# Reading a nanobody interface, one swap at a time

The target is a DUF4352 domain-containing protein from Bacillaceae, and the binder is a nanobody, a single antibody domain that meets its target mainly through three loops, CDR1, CDR2 and CDR3.

Target sequence: MALKKYNSSNKEKKLTMEVHHFIKDNKVYIECIVTPDFQFNKGTTKKEGKGYLEVYNNGKKLDEFTSGAFILTNLPKGKNKIDIMLKYNDKSDYGLVKSFTVELD

Starting nanobody: QVQLVESGGGLVQPGRSLRLSCAASGYTVSDLYTAWYRQAPGKQRELVASIFNADDTDYADSVKGRFTISRDNGKNTVYLQMNSLKPEDTAVYYCNVGIKGYWGQGTQVTVSS

Here is the predicted structure of the unmutated complex.
């Protein structure tokens, strides 16, 4: 009989979130990659492995996204602290947040 | 495990067309930043075209009007349509996926009489 705990890695993985960005033409291009087995979606009910992003600019909610790749436009000049929070569809938190600062002209 | 496979390269005469494909497995490339780079012998790798999201594209000046980047999310594949090829387009073409950047092995394009 094979031991199930040797089947290994996937049952025990917690979600992780990577965020990468670059600036082009005063727009902030963002990729948010959530693994393992996460799917961005629309909905209203809490389901494990599903959800969306809330994005904040200098502490103020800017927008919500149901895709892991998106562009922020019309941000104010100067320093912008961007916070990206992973949420369940009932708006409760996964507890994953990534932050970065961009300087816009 | 992420794997990227470029295809569609070859030897063609000036003025002809080629279509390069970059097919991804083990990773969904939908909406992710994807770029085609090229490198000729003895030269630095240069950006040729990029696509982010469905429609945000950019091109090197040397290829504008001749090359078109596109994607088919149903096939998890990004394309580079290369029209009106010139000898100076001769290079190895690489697909790069994600801002973090996974690279394929490259496909040779040779434009010669």
């Amino acid at each position: 009989m094979a031991l199930k705990k040797y089947n290994s890695s996937n049952k025990e993985k917690k979600l992780t979130m990577e965020v990468h960005h670059f600036i082009k033409d005063n727009k902030v291009y963002i990729e948010c990659i959530v693994t393992p087995d996460f799917q961005f979606n629309k909905g209203t009910t809490k389901k494990e492995g599903k959800g969306y992003l809330e994005v904040y600019n200098n502490g103020k909610k800017l927008d919500e996204f149901t895709s892991g790749a998106f562009i922020l436009t019309n941000l104010p000049k100067g320093k912008n602290k961007i916070d990206i929070m992973l949420k369940y569809n009932d708006k409760s938190d996964y507890g994953l947040v990534k932050s970065f600062t961009v300087e816009l002209d | 495990q992420v794997q990227l496979v470029e295809s569609g390269g070859g030897l063609v005469q000036p003025g002809r067309s080629l279509r390069l494909s970059c097919a991804a497995s083990g990773y969904t490339v939908s909406d992710l930043y994807t770029a085609w780079y090229r490198q000729a012998p003895g030269k630095q790798r240069e950006l040729v075209a990029s696509i982010f999201n469905a429609d945000d594209t950019d091109y090197a000046d040397s290829v504008k009007g001749r090359f078109t980047i596109s994607r088919d999310n149903g096939k998890n594949t990004v394309y580079l349509q290369m029209n009106s090829l010139k000898p100076e387009d001769t290079a190895v073409y690489y697909c790069n996926v994600g801002i973090k950047g996974y690279w394929g092995q490259g496909t040779q394009v040779t434009v010669s009489s």

Residues are numbered sequentially along each chain as shown, not by an antibody scheme. Y33G means that tyrosine 33 becomes glycine, and a plus sign joins swaps made together. Each mutant is compared with the parent, the best design so far. Every structure and every outcome here is computed, not measured, and any of them may be mistaken.

The site lies mostly on target strands. It offers greasy and aromatic surface (F22, Y29, I30, I33, A69, F70, I71), two histidines (H20, H21), two acids (E18, E31) and one base (K24), with S67 in a nearby loop.

In the starting model, CDR3 residue I99 lies against target H20, H21, F22 and E31, and its backbone hydrogen-bonds to E31. Its neighbor K100 forms a salt bridge with target E18 and touches H20. In CDR2, F52 covers target Y29, A69, F70 and I71, while D56 and D58 both pair with K24; D56 also hydrogen-bonds to Y29. In CDR1, D31 hydrogen-bonds to target S67, L32 rests on E31, and Y33 sits on F22 with a backbone hydrogen bond to E31.

## Trial 1: Y33G + I99N + K100H

The mutant Y33G + I99N + K100H underperforms the starting nanobody in silico, so the parent is unchanged. In the parent, Y33 and I99 both cover target F22, and K100 pairs with target E18. None of the three new side chains can be placed reliably. A likely reason is lost greasy contact, since glycine has no side chain and asparagine is polar, but the three swaps cannot be separated.

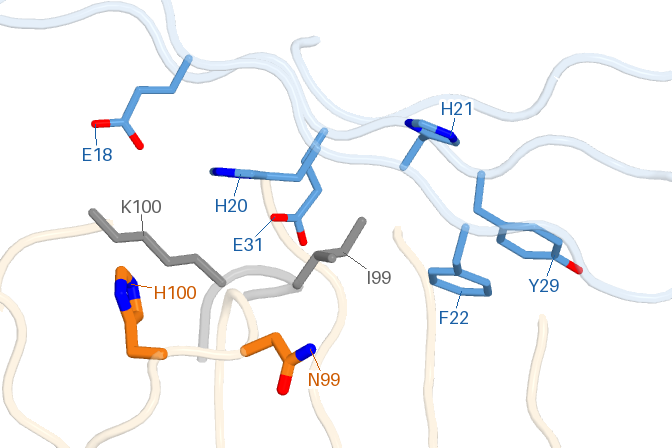
I99N and K100H laid onto the earlier design's pose, near target E18, H20, H21, F22, Y29 and E31; old side chains are gray, new ones orange and target residues blue. In every panel, a dashed line is a polar contact in that particular model; only those that persist from model to model count as bonds in the text.

## Trial 2: L32G + Y33L

The mutant L32G + Y33L outperforms the parent in silico and becomes the new parent, carrying both swaps forward. At 32, leucine's contact with target E31 shrinks to a light touch on E31 and A69 by glycine. At 33, the backbone hydrogen bond to E31 survives, though the packing on F22 no longer appears in the model. Nearby, binder Y27 gains a hydrogen bond to E31. Perhaps the smaller residue at 32 relieves crowding in CDR1, but the pair was tested only together.

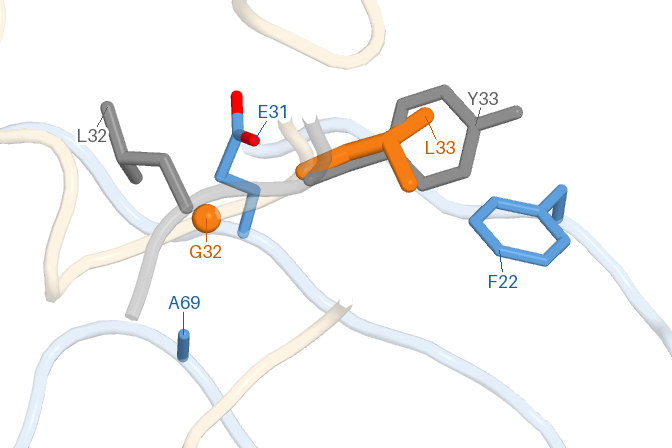
Y33L and L32G beside target F22, E31 and A69.

## Trial 3: G32L + I99R

With G32L + I99R, the mutant comes out far behind in the prediction, and the parent stays. G32 only grazes target E31 and A69, whereas I99 is a central contact on H20, H21, F22 and E31. Neither replacement settles into a dependable position. Arginine's long, charged side chain probably suits the greasy part of that surface poorly, though the return of leucine at 32 may also contribute.

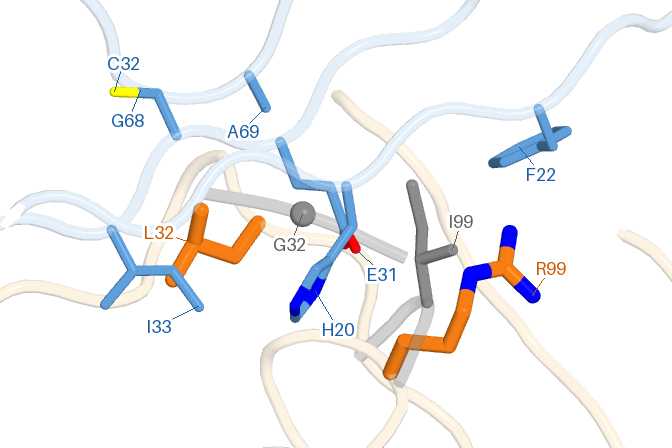
I99R and G32L, with target H20, F22, E31, C32, I33, G68 and A69 drawn.

## Trial 4: D31W + N53Y

D31W + N53Y gives a mutant that underperforms by a wide margin in silico; the parent is kept. Before the swaps, D31 rests on target G68, and the N53 side chain in CDR2 hydrogen-bonds to the backbone of A69. Both new residues are large aromatics, and the model is unsure where either goes. Their bulk is a plausible problem, with the blame left unassigned.

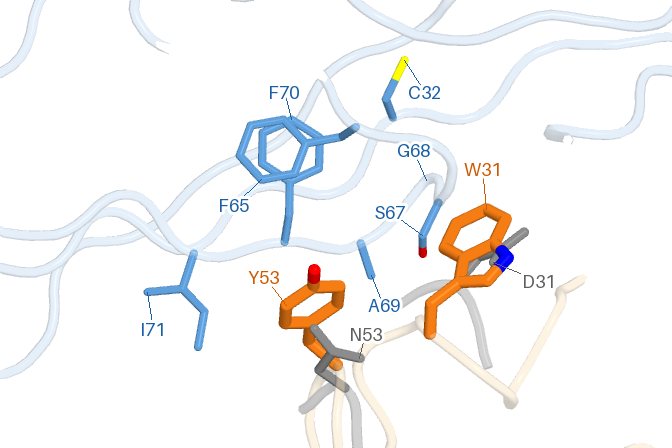
D31W and N53Y laid onto the earlier design's pose, near target C32, F65, S67, G68, A69, F70 and I71.

## Trial 5: D56V + I99L

The mutant D56V + I99L comes out far behind the parent in the prediction and is not carried forward. D56 holds a salt bridge with target K24 and a hydrogen bond to Y29, and it also touches I71. Valine has no charge and can make neither polar contact, which probably hurts. I99L is a subtler change of shape, but the resulting interface is not modelled with confidence, so its share is unknown.

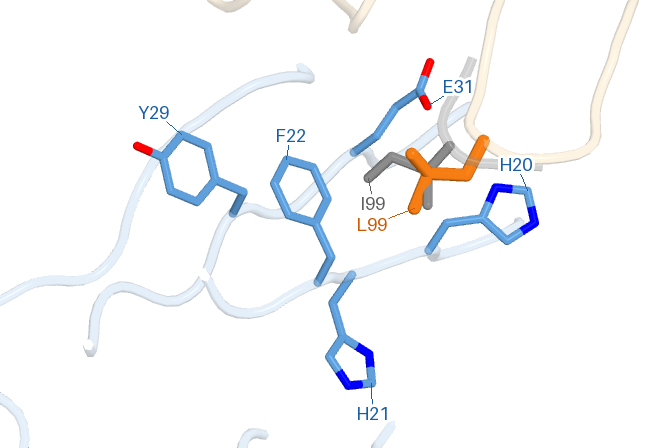
I99L beside target H20, H21, F22, Y29 and E31.

## Trial 6: Y27E + F52I

Y27E + F52I yields a mutant that falls far short of the parent in silico, so nothing changes. Y27 lies against target E31 and hydrogen-bonds to it; F52 covers Y29, A69, F70 and I71. Placing glutamate at 27 sets one negative charge near another, a likely source of repulsion. F52I also removes an aromatic ring, and the trial cannot weigh the two. Neither new contact is modelled reliably.

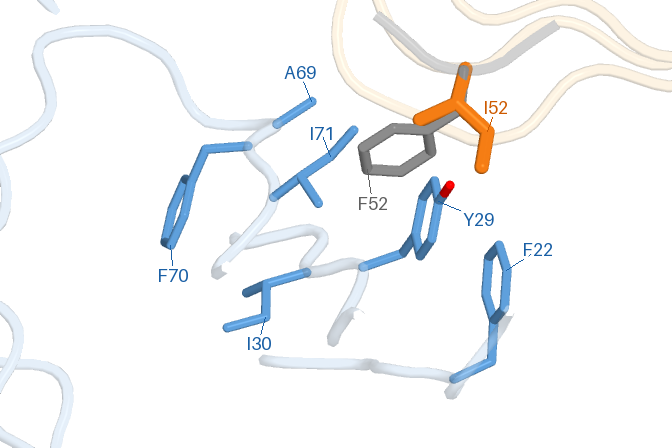
F52I laid onto the earlier design's pose, near target F22, Y29, I30, A69, F70 and I71.

## Trial 7: N53R + G98Y

The N53R + G98Y mutant underperforms heavily in silico, leaving the parent in place. N53 hydrogen-bonds through its side chain to the backbone of target A69, while G98, next to I99 in CDR3, just brushes E31. Both replacements are much larger, and neither finds a trusted position. Added bulk may disturb the fit, although which swap matters more is unclear.

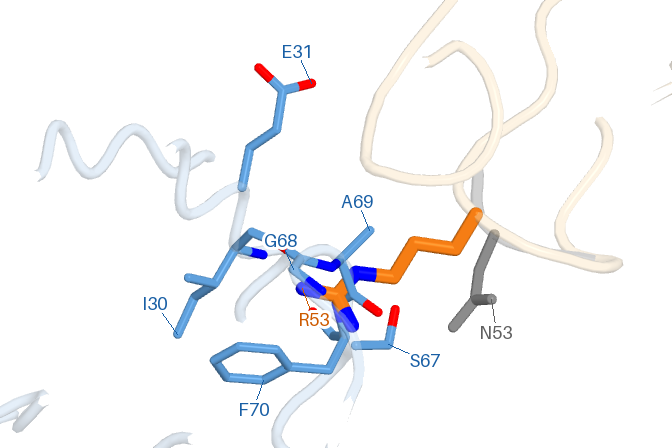
N53R laid onto the earlier design's pose, near target I30, E31, S67, G68, A69 and F70.

## Trial 8: S30D + G32F + F52M

Combining S30D + G32F + F52M produces a mutant that comes out far behind in the prediction; the parent remains. S30 has a slight contact with target A69, G32 has slight ones with E31 and A69, and F52 spans Y29, A69, F70 and I71. Methionine is greasy but lacks phenylalanine's ring, a possible loss against this partly aromatic surface. With three swaps and no reliable new contacts, that remains a guess.

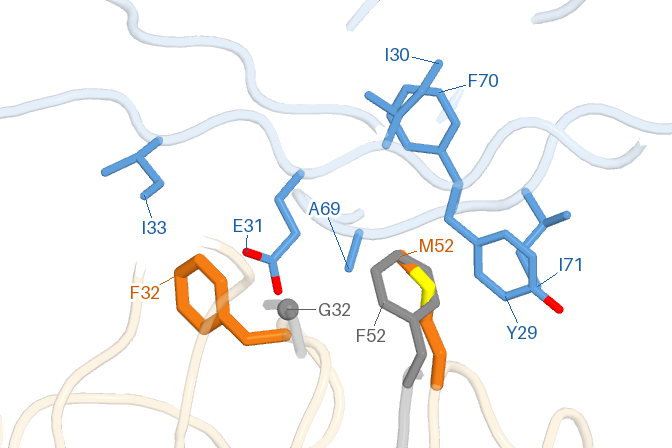
F52M and G32F, with target Y29, I30, E31, I33, A69, F70 and I71 drawn.

## Trial 9: D31E + F52W

The mutant D31E + F52W does far worse than the parent in silico, so the parent stands. D31 rests on target G68, and glutamate keeps its charge while adding length. F52 sits over target Y29, A69, F70 and I71; tryptophan keeps the aromatic character but is larger. That extra size may not fit the space phenylalanine fills, yet the model places neither residue firmly, and the swaps are not isolated.

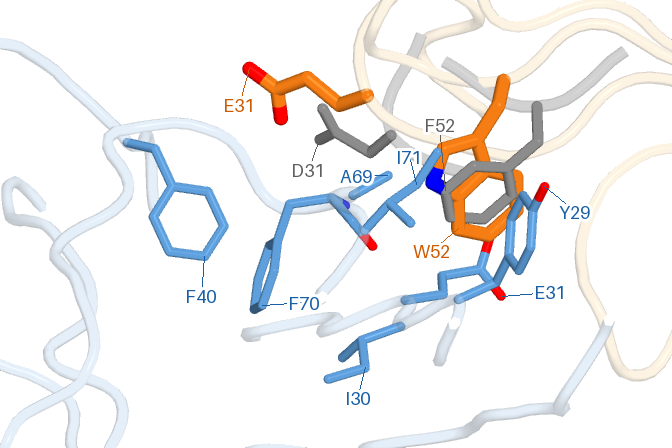
F52W and D31E beside target Y29, I30, E31, F40, A69, F70 and I71.

## Trial 10: Y27W + V29I + D31K

The mutant Y27W + V29I + D31K comes out far ahead in the prediction and becomes the new parent, with all three swaps carried forward. W27 gives up tyrosine's hydrogen bond to target E31 but still lies against E31 and adds I33. K31 trades the G68 contact for faint ones with S67 and A69, and residue 29 has no steady contact before or after. Elsewhere, I99 reaches target I30, and K100 pairs with E18. Tryptophan's larger greasy surface plausibly suits I33, but no single swap can claim the gain.

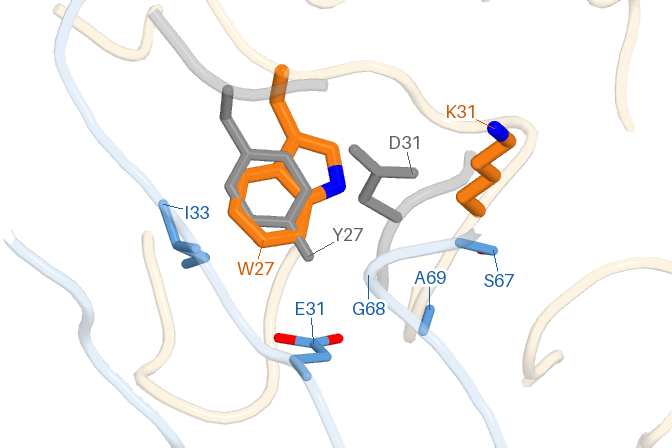
Y27W and D31K beside target E31, I33, S67, G68 and A69.

## Trial 11: T28D + T34S

T28D + T34S makes a mutant that outperforms the parent in silico, so both swaps join the new parent. Neither position has a steady target contact, before or after. The contacts therefore don't explain the result, and an indirect effect within the nanobody is only a possibility.

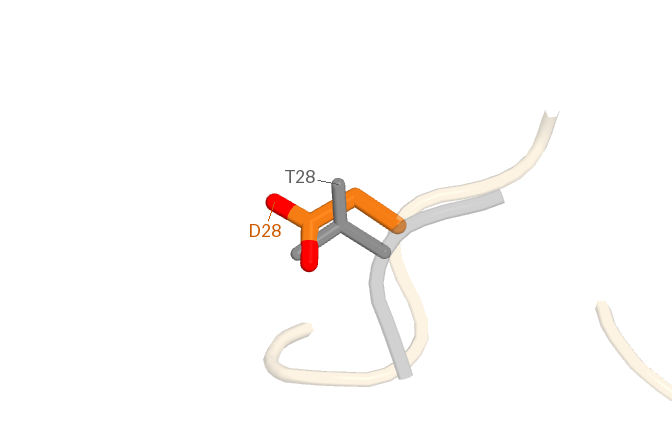
T28D, with no target residue close enough to be drawn.

## Trial 12: D58W + I99Y

The mutant D58W + I99Y underperforms by a large margin in silico, and the parent is retained. D58 now only lightly meets target K24, while I99 covers H20, H21, F22, I30 and E31. The new side chains have no dependable placement. Tyrosine is bulkier than isoleucine and carries a polar hydroxyl, so it may fit the I99 site badly; D58W also removes a negative charge near K24.

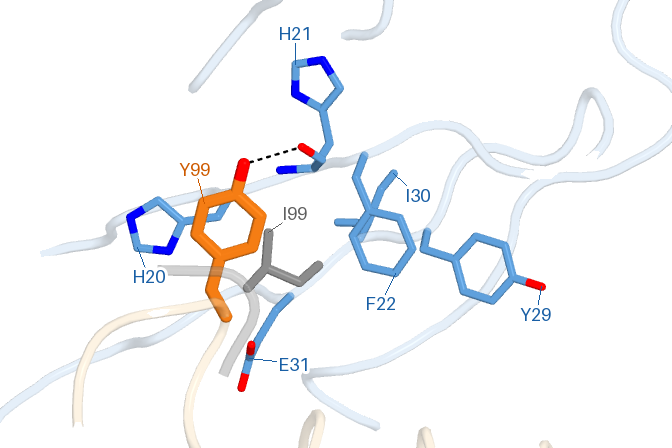
I99Y beside target H20, H21, F22, Y29, I30 and E31.

## Trial 13: F52Y + I99M

With F52Y + I99M, the mutant falls far behind in the prediction, and the parent stays. Here the new contacts can be read. Y52 keeps target Y29 and I71, loses its packing on A69 and F70, and hydrogen-bonds to the backbone of I30 and F70. M99 keeps every I99 contact and adds Y29. The whole pose shifts, however. The contacts alone don't account for so large a drop.

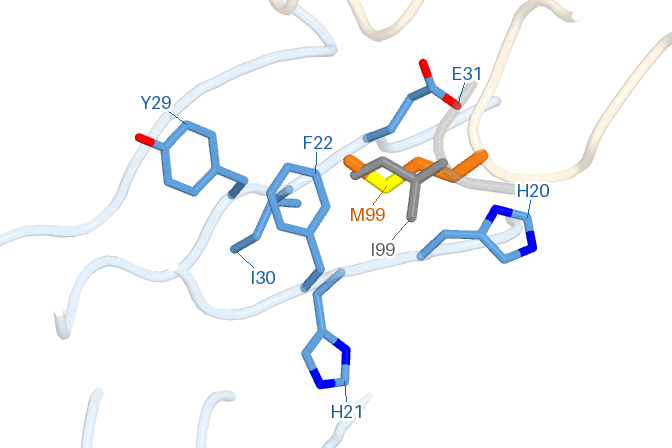
I99M beside target H20, H21, F22, Y29, I30 and E31.

## Trial 14: K31E + T57D + G98Y

The K31E + T57D + G98Y mutant does far worse than the parent in silico and is set aside. K31 rests on target A69, T57 skims K24, and G98 skims E31. None of the replacements is placed reliably. Tyrosine's bulk beside I99 is one plausible trouble; the charge reversal at 31 is another candidate, and the trial cannot choose between them.

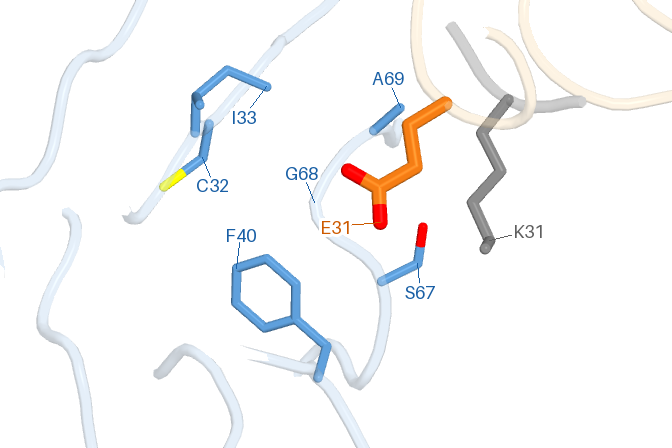
K31E beside target C32, I33, F40, S67, G68 and A69.

## Trial 15: L33H + I99Y

L33H + I99Y gives a mutant that comes out far behind in the prediction, so the parent is unchanged. L33 lies on target F22, with its backbone hydrogen-bonded to E31, and I99 covers F22 among others. Both swaps bring polar groups to this greasy patch, a likely mismatch. The new positions are uncertain, and the two effects stay entangled.

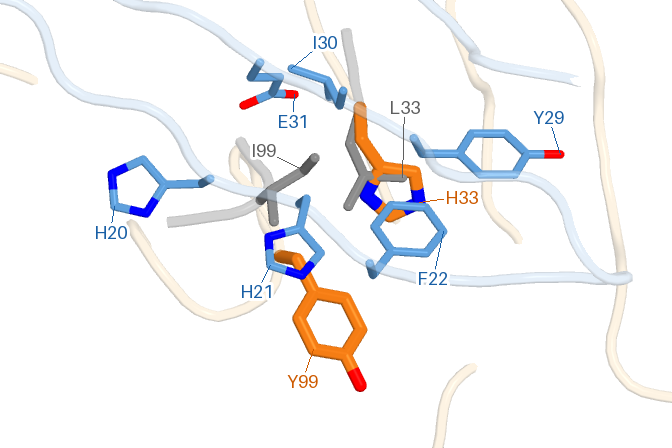
I99Y and L33H laid onto the earlier design's pose, near target H20, H21, F22, Y29, I30 and E31.

## Trial 16: D56P + I99L

The mutant D56P + I99L underperforms severely in silico, and the parent holds. P56 has no steady target contact, so the salt bridge with K24 and the hydrogen bond to Y29 both vanish. L99 keeps its backbone hydrogen bond to E31 and most of its packing but loses I30; F52 gains F22. Losing the charged partner for K24 is the likeliest cost, though I99L is never tested apart from a swap at 56.

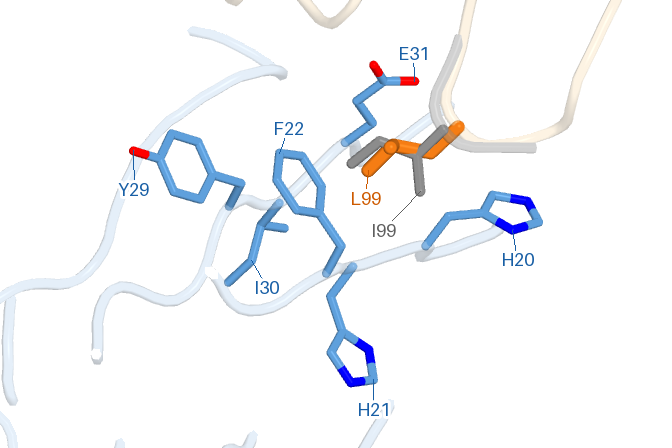
I99L beside target H20, H21, F22, Y29, I30 and E31.

## Trial 17: G32I + N53S + I99V

The mutant G32I + N53S + I99V comes out far behind the parent in the prediction, so the parent is kept. G32 makes light contact with target E31 and A69, N53 hydrogen-bonds to the A69 backbone and rests on A69, and I99 covers H20, H21, F22, I30 and E31. Valine is smaller than isoleucine and may fill that surface less well. No replacement is placed with confidence, and the three effects cannot be split.

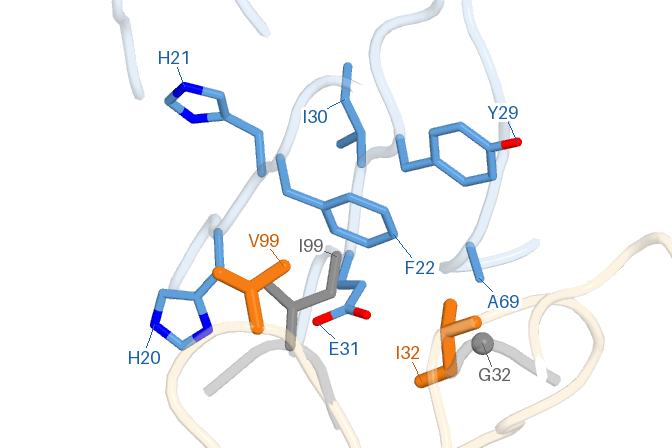
I99V and G32I beside target H20, H21, F22, Y29, I30, E31 and A69.

## The overall best

The best design is the mutant from trial 11, predicted to be far better than the start. It carries seven swaps, all in CDR1: Y27W, T28D, V29I, D31K, L32G, Y33L and T34S.

Final nanobody: QVQLVESGGGLVQPGRSLRLSCAASGWDISKGLSAWYRQAPGKQRELVASIFNADDTDYADSVKGRFTISRDNGKNTVYLQMNSLKPEDTAVYYCNVGIKGYWGQGTQVTVSS

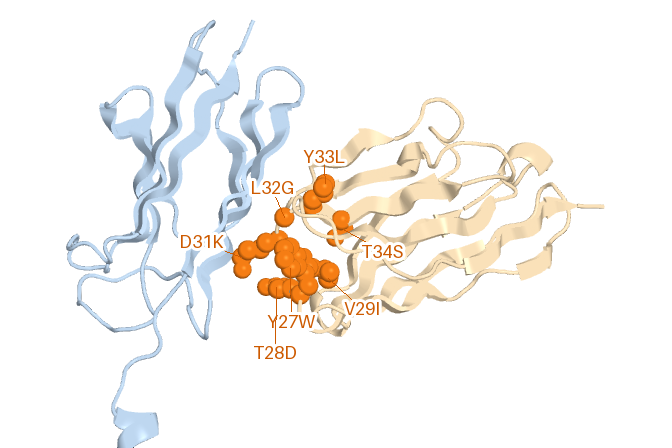
The whole final complex, with the target pale blue, the binder pale orange, and the side chains that differ from the start as orange spheres.

## What this target wants from a binder

The predictions favor a greasy core with charged partners at its edges. At 99, they favor isoleucine against target H20, H21, F22, I30 and E31: asparagine, arginine, leucine, tyrosine, methionine and valine all sit in losing mutants, though always with other swaps. At 52, they favor phenylalanine over Y29, A69, F70 and I71; isoleucine, methionine, tryptophan and tyrosine fare badly, again never alone.

Around that core, an acid at 56 is favored to meet target K24 and Y29, and a base at 100 to meet E18. Asparagine at 53 is worth keeping for its hydrogen bond to the A69 backbone.

In CDR1, the favored set is tryptophan at 27 near target I33, lysine at 31 near A69, glycine at 32 and leucine at 33 on F22. These arrived in groups, so their separate worth is unknown, as is the reason T28D + T34S helps.

What the predictions advise against is an acid at 27 facing target E31, bulk at 32 or 98, and the loss of the charge at 56. Each warning comes from combined swaps, so testing them singly would be the natural next step.